# Designing a nanobody against a Eubacteriales HEAT repeat domain-containing protein

The target is a HEAT repeat domain-containing protein from Eubacteriales: MIFGDKSKKIETYAKKGKSAKIIPLLTDRKKDVRMSAIKALGNIGDDHCVNNLLLLLGDPDPEIRRQTAASLGDIGKDVCKTHLQSRVKQETDEKVLDAMHDSIMRISAKVGYVK

The starting nanobody, numbered sequentially along its chain, is: EVQLLESGGGLVQAGDSLRLSCAASGRTSSTSYMGWFRQAPGKEREFVAAIRVKNGRTYYADSVKGRFTISRDNAKNTVYLQMNSLKPEDTAIYYCAALGERAIVSGSKDSDDTYWGQGTQVTVSS

Modelled complex:
Amino acid sequence: MIFGDKSKKIETYAKKGKSAKIIPLLTDRKKDVRMSAIKALGNIGDDHCVNNLLLLLGDPDPEIRRQTAASLGDIGKDVCKTHLQSRVKQETDEKVLDAMHDSIMRISAKVGYVK
Amino acid sequence: EVQLLESGGGLVQAGDSLRLSCAASGRTSSTSYMGWFRQAPGKEREFVAAIRVKNGRTYYADSVKGRFTISRDNAKNTVYLQMNSLKPEDTAIYYCAALGERAIVSGSKDSDDTYWGQGTQVTVSS
């Protein structure tokens, strides 16, 4: 399978909401495929997308953690915010922290940030 | 501590525009976001819009997207809320807020790095 084909398949599956077809690509040997899959799951946002993305907040690669944080913000569910708030305490990479803060704010704007 | 001074509220008719201003002073170096919340009688205070100080990213509640625009004058530590196409449902006291990092991480406005203005009334008649 050539790289362009996987990227096009991910885009097609995302538009059709087919998260089950994308989730196996989270462990693809190509980082670009993994990154595209993480982004696409953020556009679907079902419970399977959330559960798999939450596991990736602990990935050893900071670029994967950053994209994961962004995708959880795209989903915009309260559970995503809660886990981001917990993981912020452990995160040390500045770009990942930026993405986590941005996503917490985006989710708060959507689900209510009330005193 | 941060002091916030709002202005620009008033009474208008549905479809009108208003521009709110909020000037920040004091120890503003720890402020991560500036924004607006609103509270209608008998309701909880709700988020309206915010701007991130470091990069100017903006955030809007779904109920105001496309109608309200938040902006910031960095030189004056002032944020603005341009409110277009106002509806009676927009009637509320509008509060300026300065939110620090702990307020964002905790999701609570009770943190030591959250500051509020006294509020400005916006009333939209039909």
């Amino acid at each position: 399978m050539i790289f362009g084909d996987k990227s096009k398949k991910i885009e097609t599956y995302a538009k059709k909401g087919k998260s089950a077809k994308i989730i196996p690509l989270l462990t693809d040997r190509k980082k670009d495929v993994r990154m595209s899959a993480i982004k696409a799951l953020g556009n679907i946002g079902d419970d399977h997308c959330v559960n798999n993305l939450l596991l990736l907040l602990g990935d050893p690669d900071p670029e994967i953690r950053r994209q994961t944080a962004a995708s959880l913000g795209d989903i915009g569910k309260d559970v995503c915010k809660t886990h981001l708030q917990s993981r912020v305490k452990q995160e040390t990479d500045e770009k990942v922290l930026d993405a986590m803060h941005d996503s917490i704010m985006r989710i708060s704007a959507k689900v209510g940030y009330v005193k | 501590e941060v002091q916030l001074l709002e202005s620009g509220g008033g009474l208008v008719q549905a479809g009108d525009s208003l521009r709110l201003s909020c000037a920040a002073s004091g120890r503003t170096s720890s402020t991560s976001y500036m924004g607006w919340f609103r509270q209608a009688p008998g309701k909880e205070r709700e988020f309206v819009a915010a701007i991130r100080v470091k990069n100017g990213r903006t955030y809007y509640a779904d109920s105001v997207k496309g109608r309200f625009t938040i902006s910031r004058d960095n030189a004056k530590n002032t944020v603005y809320l341009q409110m277009n196409s106002l509806k009676p449902e927009d009637t509320a006291i509008y509060y300026c807020a300065a939110l620090g990092e702990r307020a964002i991480v905790s999701g609570s406005k009770d943190s030591d790095d959250t500051y509020w203005g006294q509020g400005t009334q916006v009333t939209v008649s039909s």

Every structure here, and every gain, loss or tie in binding, is a computational estimate rather than a measurement.

## Arginine in place of Tyr33

Is arginine in place of Tyr33 good or bad for binding? Very bad, by prediction. Tyr33, in CDR1, rests against the target's Met105, whereas the mutant cannot be placed on the target with confidence. A long, positively charged side chain may suit that spot poorly, but there are no reliable contacts to check.

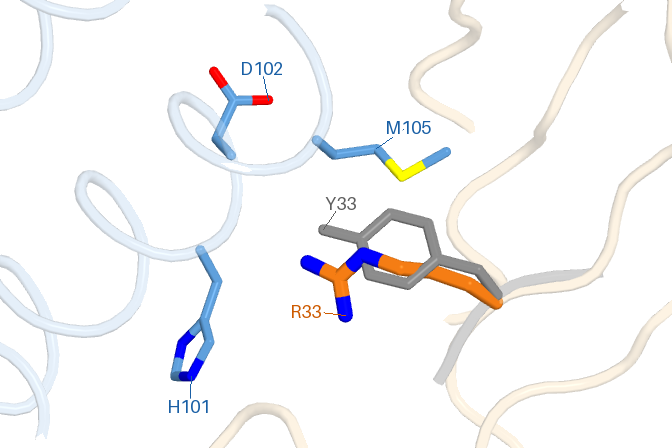
Arginine (orange) in place of Tyr33 (gray), overlaid on the parent's pose, with target residues His101, Asp102 and Met105 (blue). Here and below, any dashes link polar atoms that lie close in one sampled model; the discussion ignores those that don't recur across predictions.

## Leucine in place of Ser32

Would dropping leucine in place of Ser32 from the panel mean missing a better binder? Yes, it is predicted to bind better. This CDR1 serine has no lasting contact, while leucine reaches the target's His101, probably giving the ring a useful nonpolar partner. The binder's Glu101 also meets the target's Val88. This mutant becomes the parent sequence, the basis for comparison.

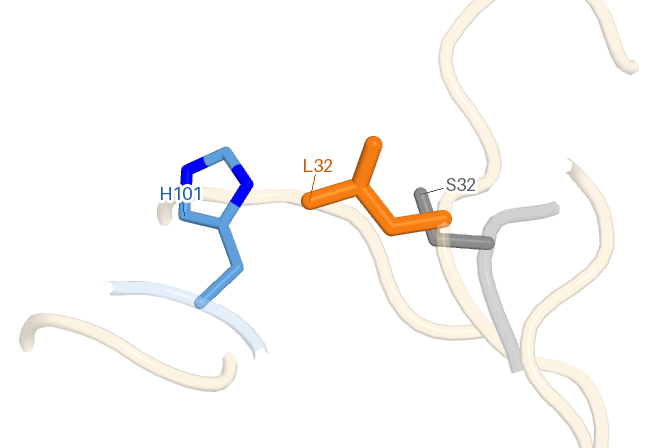
Leucine in place of Ser32, with target His101.

## Histidine in place of Arg57, methionine in place of Ile104

Are histidine in place of Arg57 and methionine in place of Ile104 likely to hurt the interaction? Yes, the prediction is much worse. Arg57, in CDR2, forms a salt bridge with the target's Asp102, which the shorter, mostly neutral histidine only grazes. In CDR3, methionine trades contact with the target's His101 for its Ile104 and Met105. The lost bridge is a plausible cause, but the mutations cannot be separated.

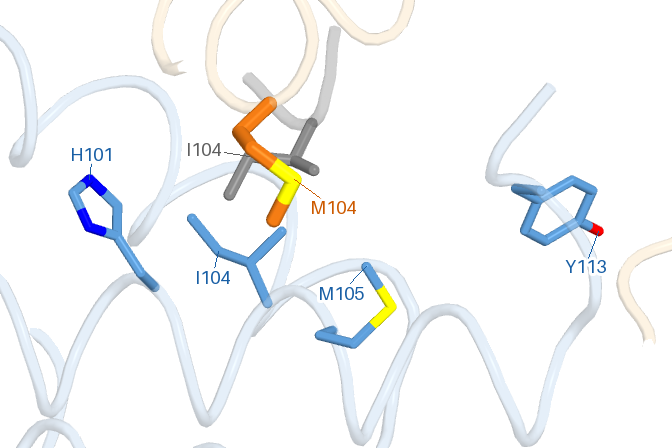
Methionine in place of Ile104, with target His101, Ile104, Met105 and Tyr113.

## Methionine in place of Tyr59

If the binder carried methionine in place of Tyr59, would binding get stronger? No, it is expected to weaken. This CDR2 tyrosine hydrogen-bonds to the target's Asp102 and lies against its Met105 and Arg106. Methionine keeps only the Met105 contact, so a flexible chain seems a poor substitute for a broad ring.

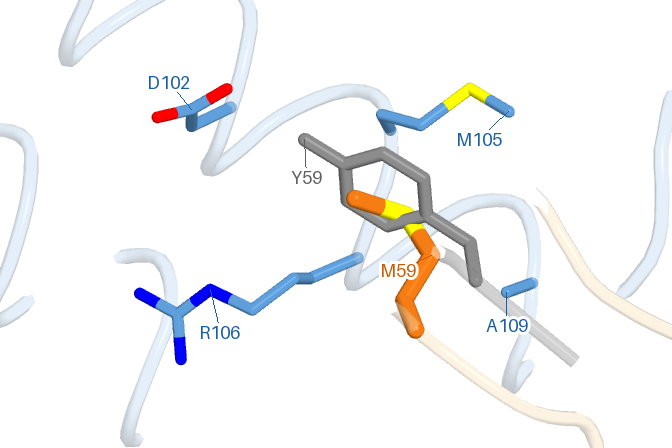
Methionine in place of Tyr59, with target Asp102, Met105, Arg106 and Ala109.

## Valine in place of Leu99

Where does valine in place of Leu99 belong: stronger binder, weaker binder or no change? Much weaker, as modelled. Leu99, in CDR3, just brushes the target's Met105 and Tyr113, and valine brushes only Tyr113. These contacts hardly explain the loss; perhaps leucine supports the loop's shape.

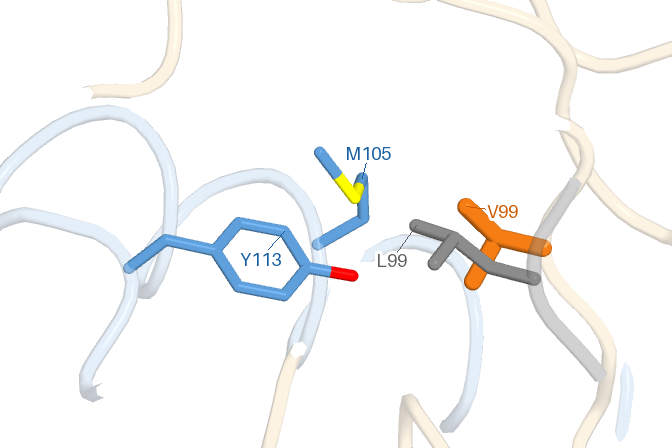
Valine in place of Leu99, with target Met105 and Tyr113.

## Glutamate in place of Tyr59

Good or bad for binding: glutamate in place of Tyr59? The prediction is very bad. Tyrosine's contacts with the target's Asp102, Met105 and Arg106 give way to no dependable binding arrangement at all. Losing the ring while bringing a negative charge near Asp102 may be responsible.

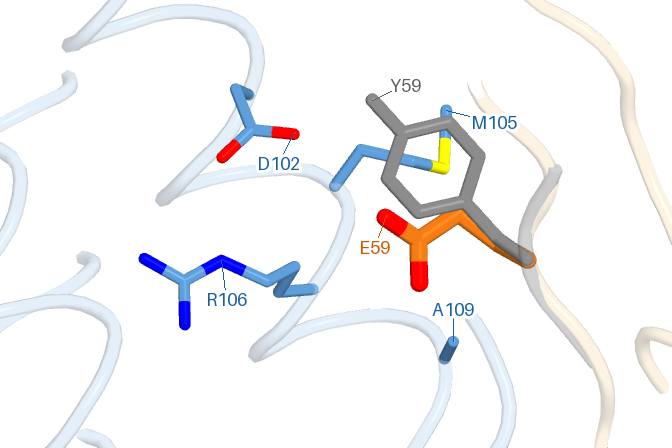
Glutamate in place of Tyr59, overlaid on the parent's pose, with target Asp102, Met105, Arg106 and Ala109.

## Proline in place of Leu32, isoleucine in place of Lys54

Would we miss a better binder by skipping proline in place of Leu32 with isoleucine in place of Lys54? No, computed binding falls sharply. Leucine's contact with the target's His101 disappears, as does the CDR2 lysine's salt bridge to the target's Asp98. Neither replacement finds a steady partner. Proline may also distort CDR1, though we cannot apportion the blame.

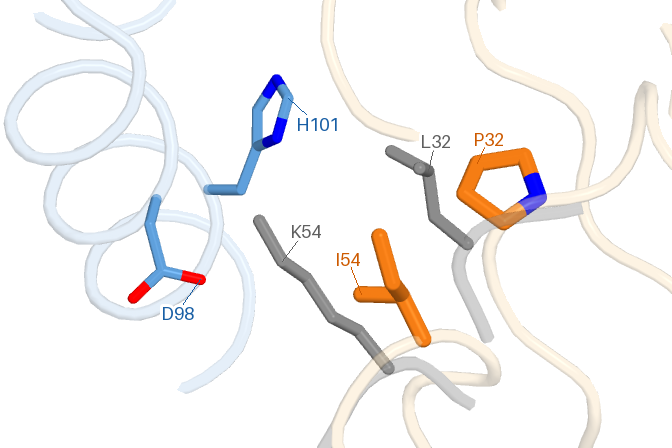
Proline in place of Leu32 and isoleucine in place of Lys54, with target Asp98 and His101.

## Phenylalanine in place of Tyr59

Can you tell whether phenylalanine in place of Tyr59 will hurt the interaction? Predicted binding stays about the same. Phenylalanine lacks the hydroxyl that bonds to the target's Asp102, yet still covers its Asp102, Met105 and Arg106. The binder's Tyr33 picks up hydrogen bonds to Asp102, possibly compensating. Set beside methionine and glutamate, this suggests that the ring matters most. The parent keeps tyrosine.

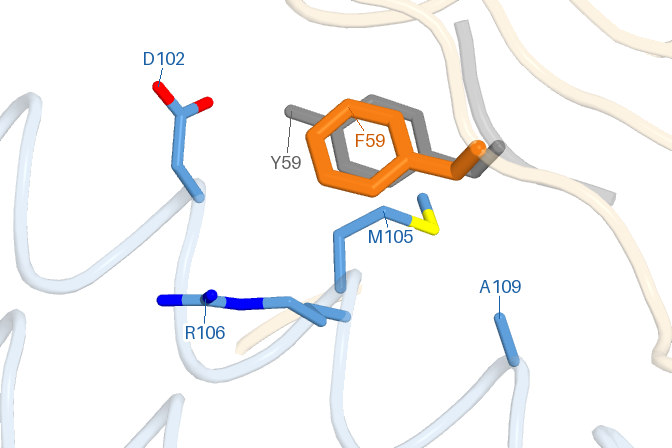
Phenylalanine in place of Tyr59, with target Asp102, Met105, Arg106 and Ala109.

## Threonine in place of Tyr33

Would threonine in place of Tyr33 strengthen binding? No, modelled binding weakens. In the parent, tyrosine touches the target's Met105 and hydrogen-bonds to the backbone of its His101. Threonine still bonds to His101 but loses Met105, perhaps being too short. The whole binder shifts, and its Phe47 no longer meets the target's Tyr113.

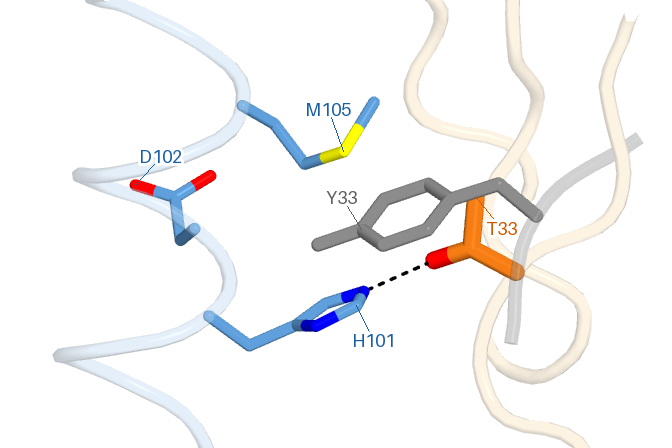
Threonine in place of Tyr33, with target His101, Asp102 and Met105.

## Tryptophan in place of Lys109

Stronger, weaker or unchanged: which describes tryptophan in place of Lys109? Stronger, according to the prediction. This CDR3 lysine lies against the target's Lys115, pairing like charges. Tryptophan instead spreads across the target's Met105, Ser108 and Val114, and the framework's Glu46 gains contact with the target's Tyr113. Burying more nonpolar surface and removing the positive charge could both help. This mutant is now the parent sequence.

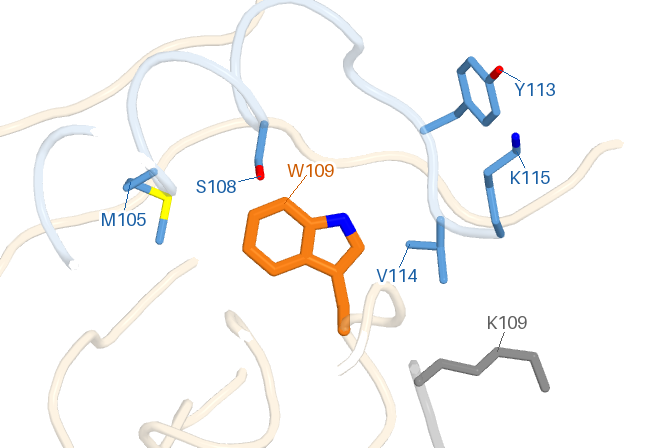
Tryptophan in place of Lys109, with target Met105, Ser108, Tyr113, Val114 and Lys115.

## Glutamine in place of Tyr33

Is glutamine in place of Tyr33 good or bad? Bad for predicted binding. Glutamine still touches the target's Met105 but loses the hydrogen bond to its His101 backbone, and the binder's Leu32 leaves His101 too. Other contacts come and go, so no single cause stands out.

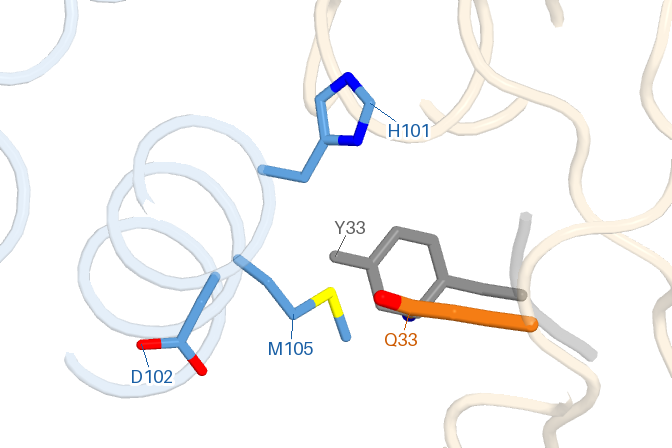
Glutamine in place of Tyr33, with target His101, Asp102 and Met105.

## Tyrosine in place of Leu32, valine in place of Ile104

If we drop tyrosine in place of Leu32 with valine in place of Ile104, do we lose a better binder? No, binding is expected to decline. Tyrosine preserves leucine's contact with the target's His101. Valine gives up isoleucine's contact with that residue and its backbone hydrogen bond to the target's Gln85, touching the target's Met105 instead. CDR3 may fit less well, but either mutation could be responsible.

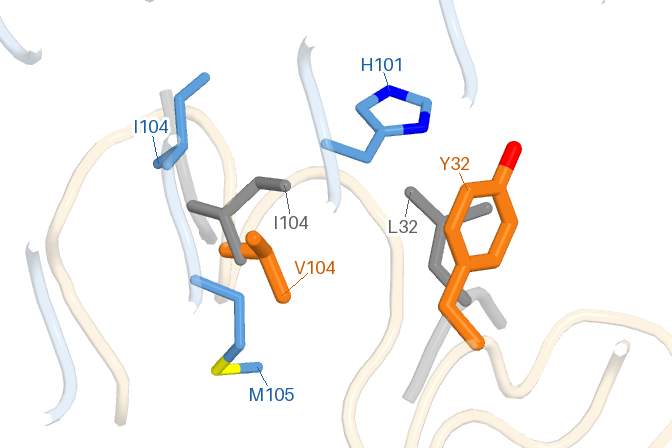
Valine in place of Ile104 and tyrosine in place of Leu32, with target His101, Ile104 and Met105.

## Proline in place of Lys54

Is proline in place of Lys54 likely to harm the interaction? Yes, it is predicted to. The salt bridge to the target's Asp98 goes, and proline makes no lasting contact. The binder's Leu32 and Tyr33 also lose interactions with the target's His101, suggesting that proline's rigid backbone disturbs the neighbouring loop.

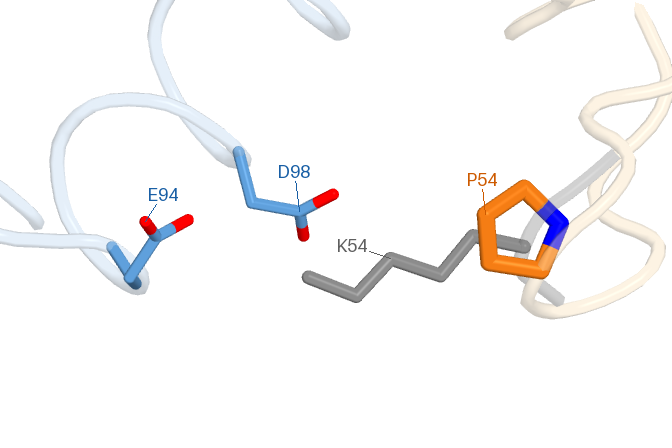
Proline in place of Lys54, with target Glu94 and Asp98.

## Glutamine in place of Lys54

With glutamine in place of Lys54, would the binder hold on more tightly? No, computed binding is about the same. Glutamine also forfeits the bridge to the target's Asp98, but other contacts survive. That bridge therefore looks dispensable, and proline's cost more likely comes from loop shape. The parent keeps lysine.

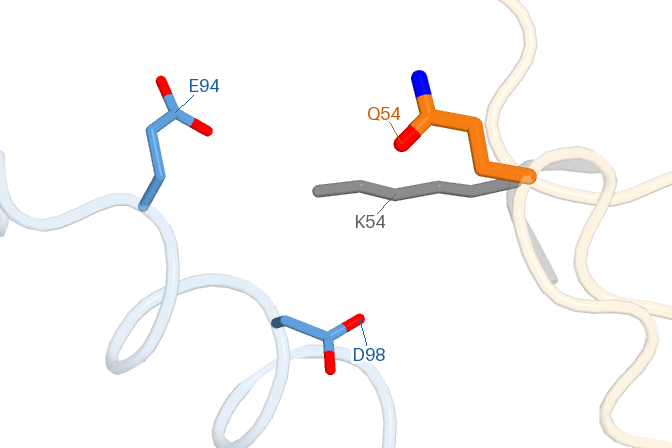
Glutamine in place of Lys54, with target Glu94 and Asp98.

## Valine in place of Leu99, leucine in place of Val105

Which bin takes valine in place of Leu99 with leucine in place of Val105: stronger, weaker or no change? Weaker, by prediction. Binder position 99 loses its faint contact with the target's Met105. Further along CDR3, the new leucine keeps the target's Val88 but loses its Gln85. Valine at 99 was already costly in an earlier parent, so the leucine's own effect is uncertain.

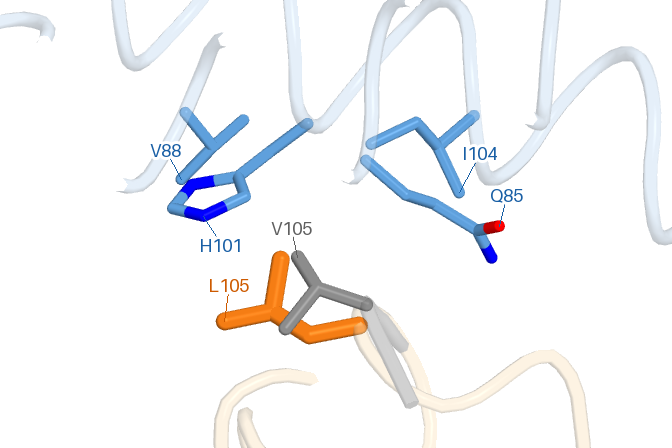
Leucine in place of Val105, with target Gln85, Val88, His101 and Ile104.

## Glutamate in place of Tyr33, asparagine in place of Asp110

Good or bad: glutamate in place of Tyr33 with asparagine in place of Asp110? Good, as modelled. Glutamate keeps contact with the target's Met105, although the hydrogen bond to its His101 backbone goes and the binder's Leu32 leaves His101. In CDR3, where Asp110 had no steady partner, asparagine meets the target's Val114 and Lys115 and hydrogen-bonds to the latter's backbone. The framework's Glu44 and Asp62 gain the target's Tyr113 and Lys110, respectively. A better grip on the target's terminal loop may explain the gain, but neither mutation is tested alone. Both are kept.

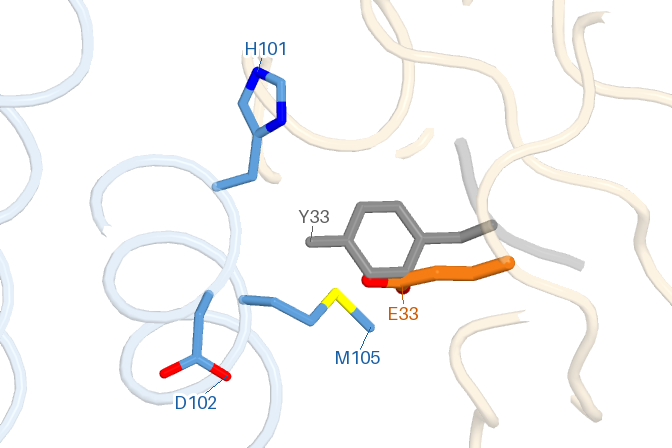
Glutamate in place of Tyr33, with target His101, Asp102 and Met105.

## What the predictions favor

The best design carries Leu32, Glu33, Trp109 and Asn110. It has a confidently modelled interface and is predicted to bind far better than the starting nanobody.

Its sequence is: EVQLLESGGGLVQAGDSLRLSCAASGRTSSTLEMGWFRQAPGKEREFVAAIRVKNGRTYYADSVKGRFTISRDNAKNTVYLQMNSLKPEDTAIYYCAALGERAIVSGSWNSDDTYWGQGTQVTVSS

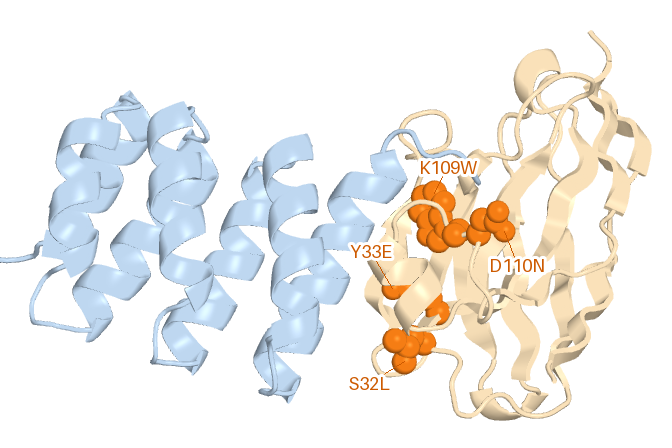
The final complex, with the target pale blue, the binder pale orange and the mutated side chains as orange spheres.

The predictions favor surrounding the target's Met105, with an aromatic ring at binder position 59, tryptophan at 109 and the framework's Phe47. Nearby, the target's Asp98 and Asp102 pair with the binder's Arg52 and Arg57, while Lys54 can give way to glutamine. Leucine is preferred to serine at binder position 32, although its contact with the target's His101 does not persist.

In CDR3, the favored design uses Glu101 and Ile104 against the target's His101, and the small, nonpolar Val105 against its Gln85 and Val88. The target's loop from Gly112 to Lys115 is held by packing and backbone hydrogen bonds, shared among the framework and the binder's Ser108, Trp109 and Asn110.

On the binder, the predictions argue against losing the ring at 59, shortening Leu99 or putting proline at 54. They also disfavor arginine, threonine and glutamine at 33, where glutamate has support only alongside Asn110.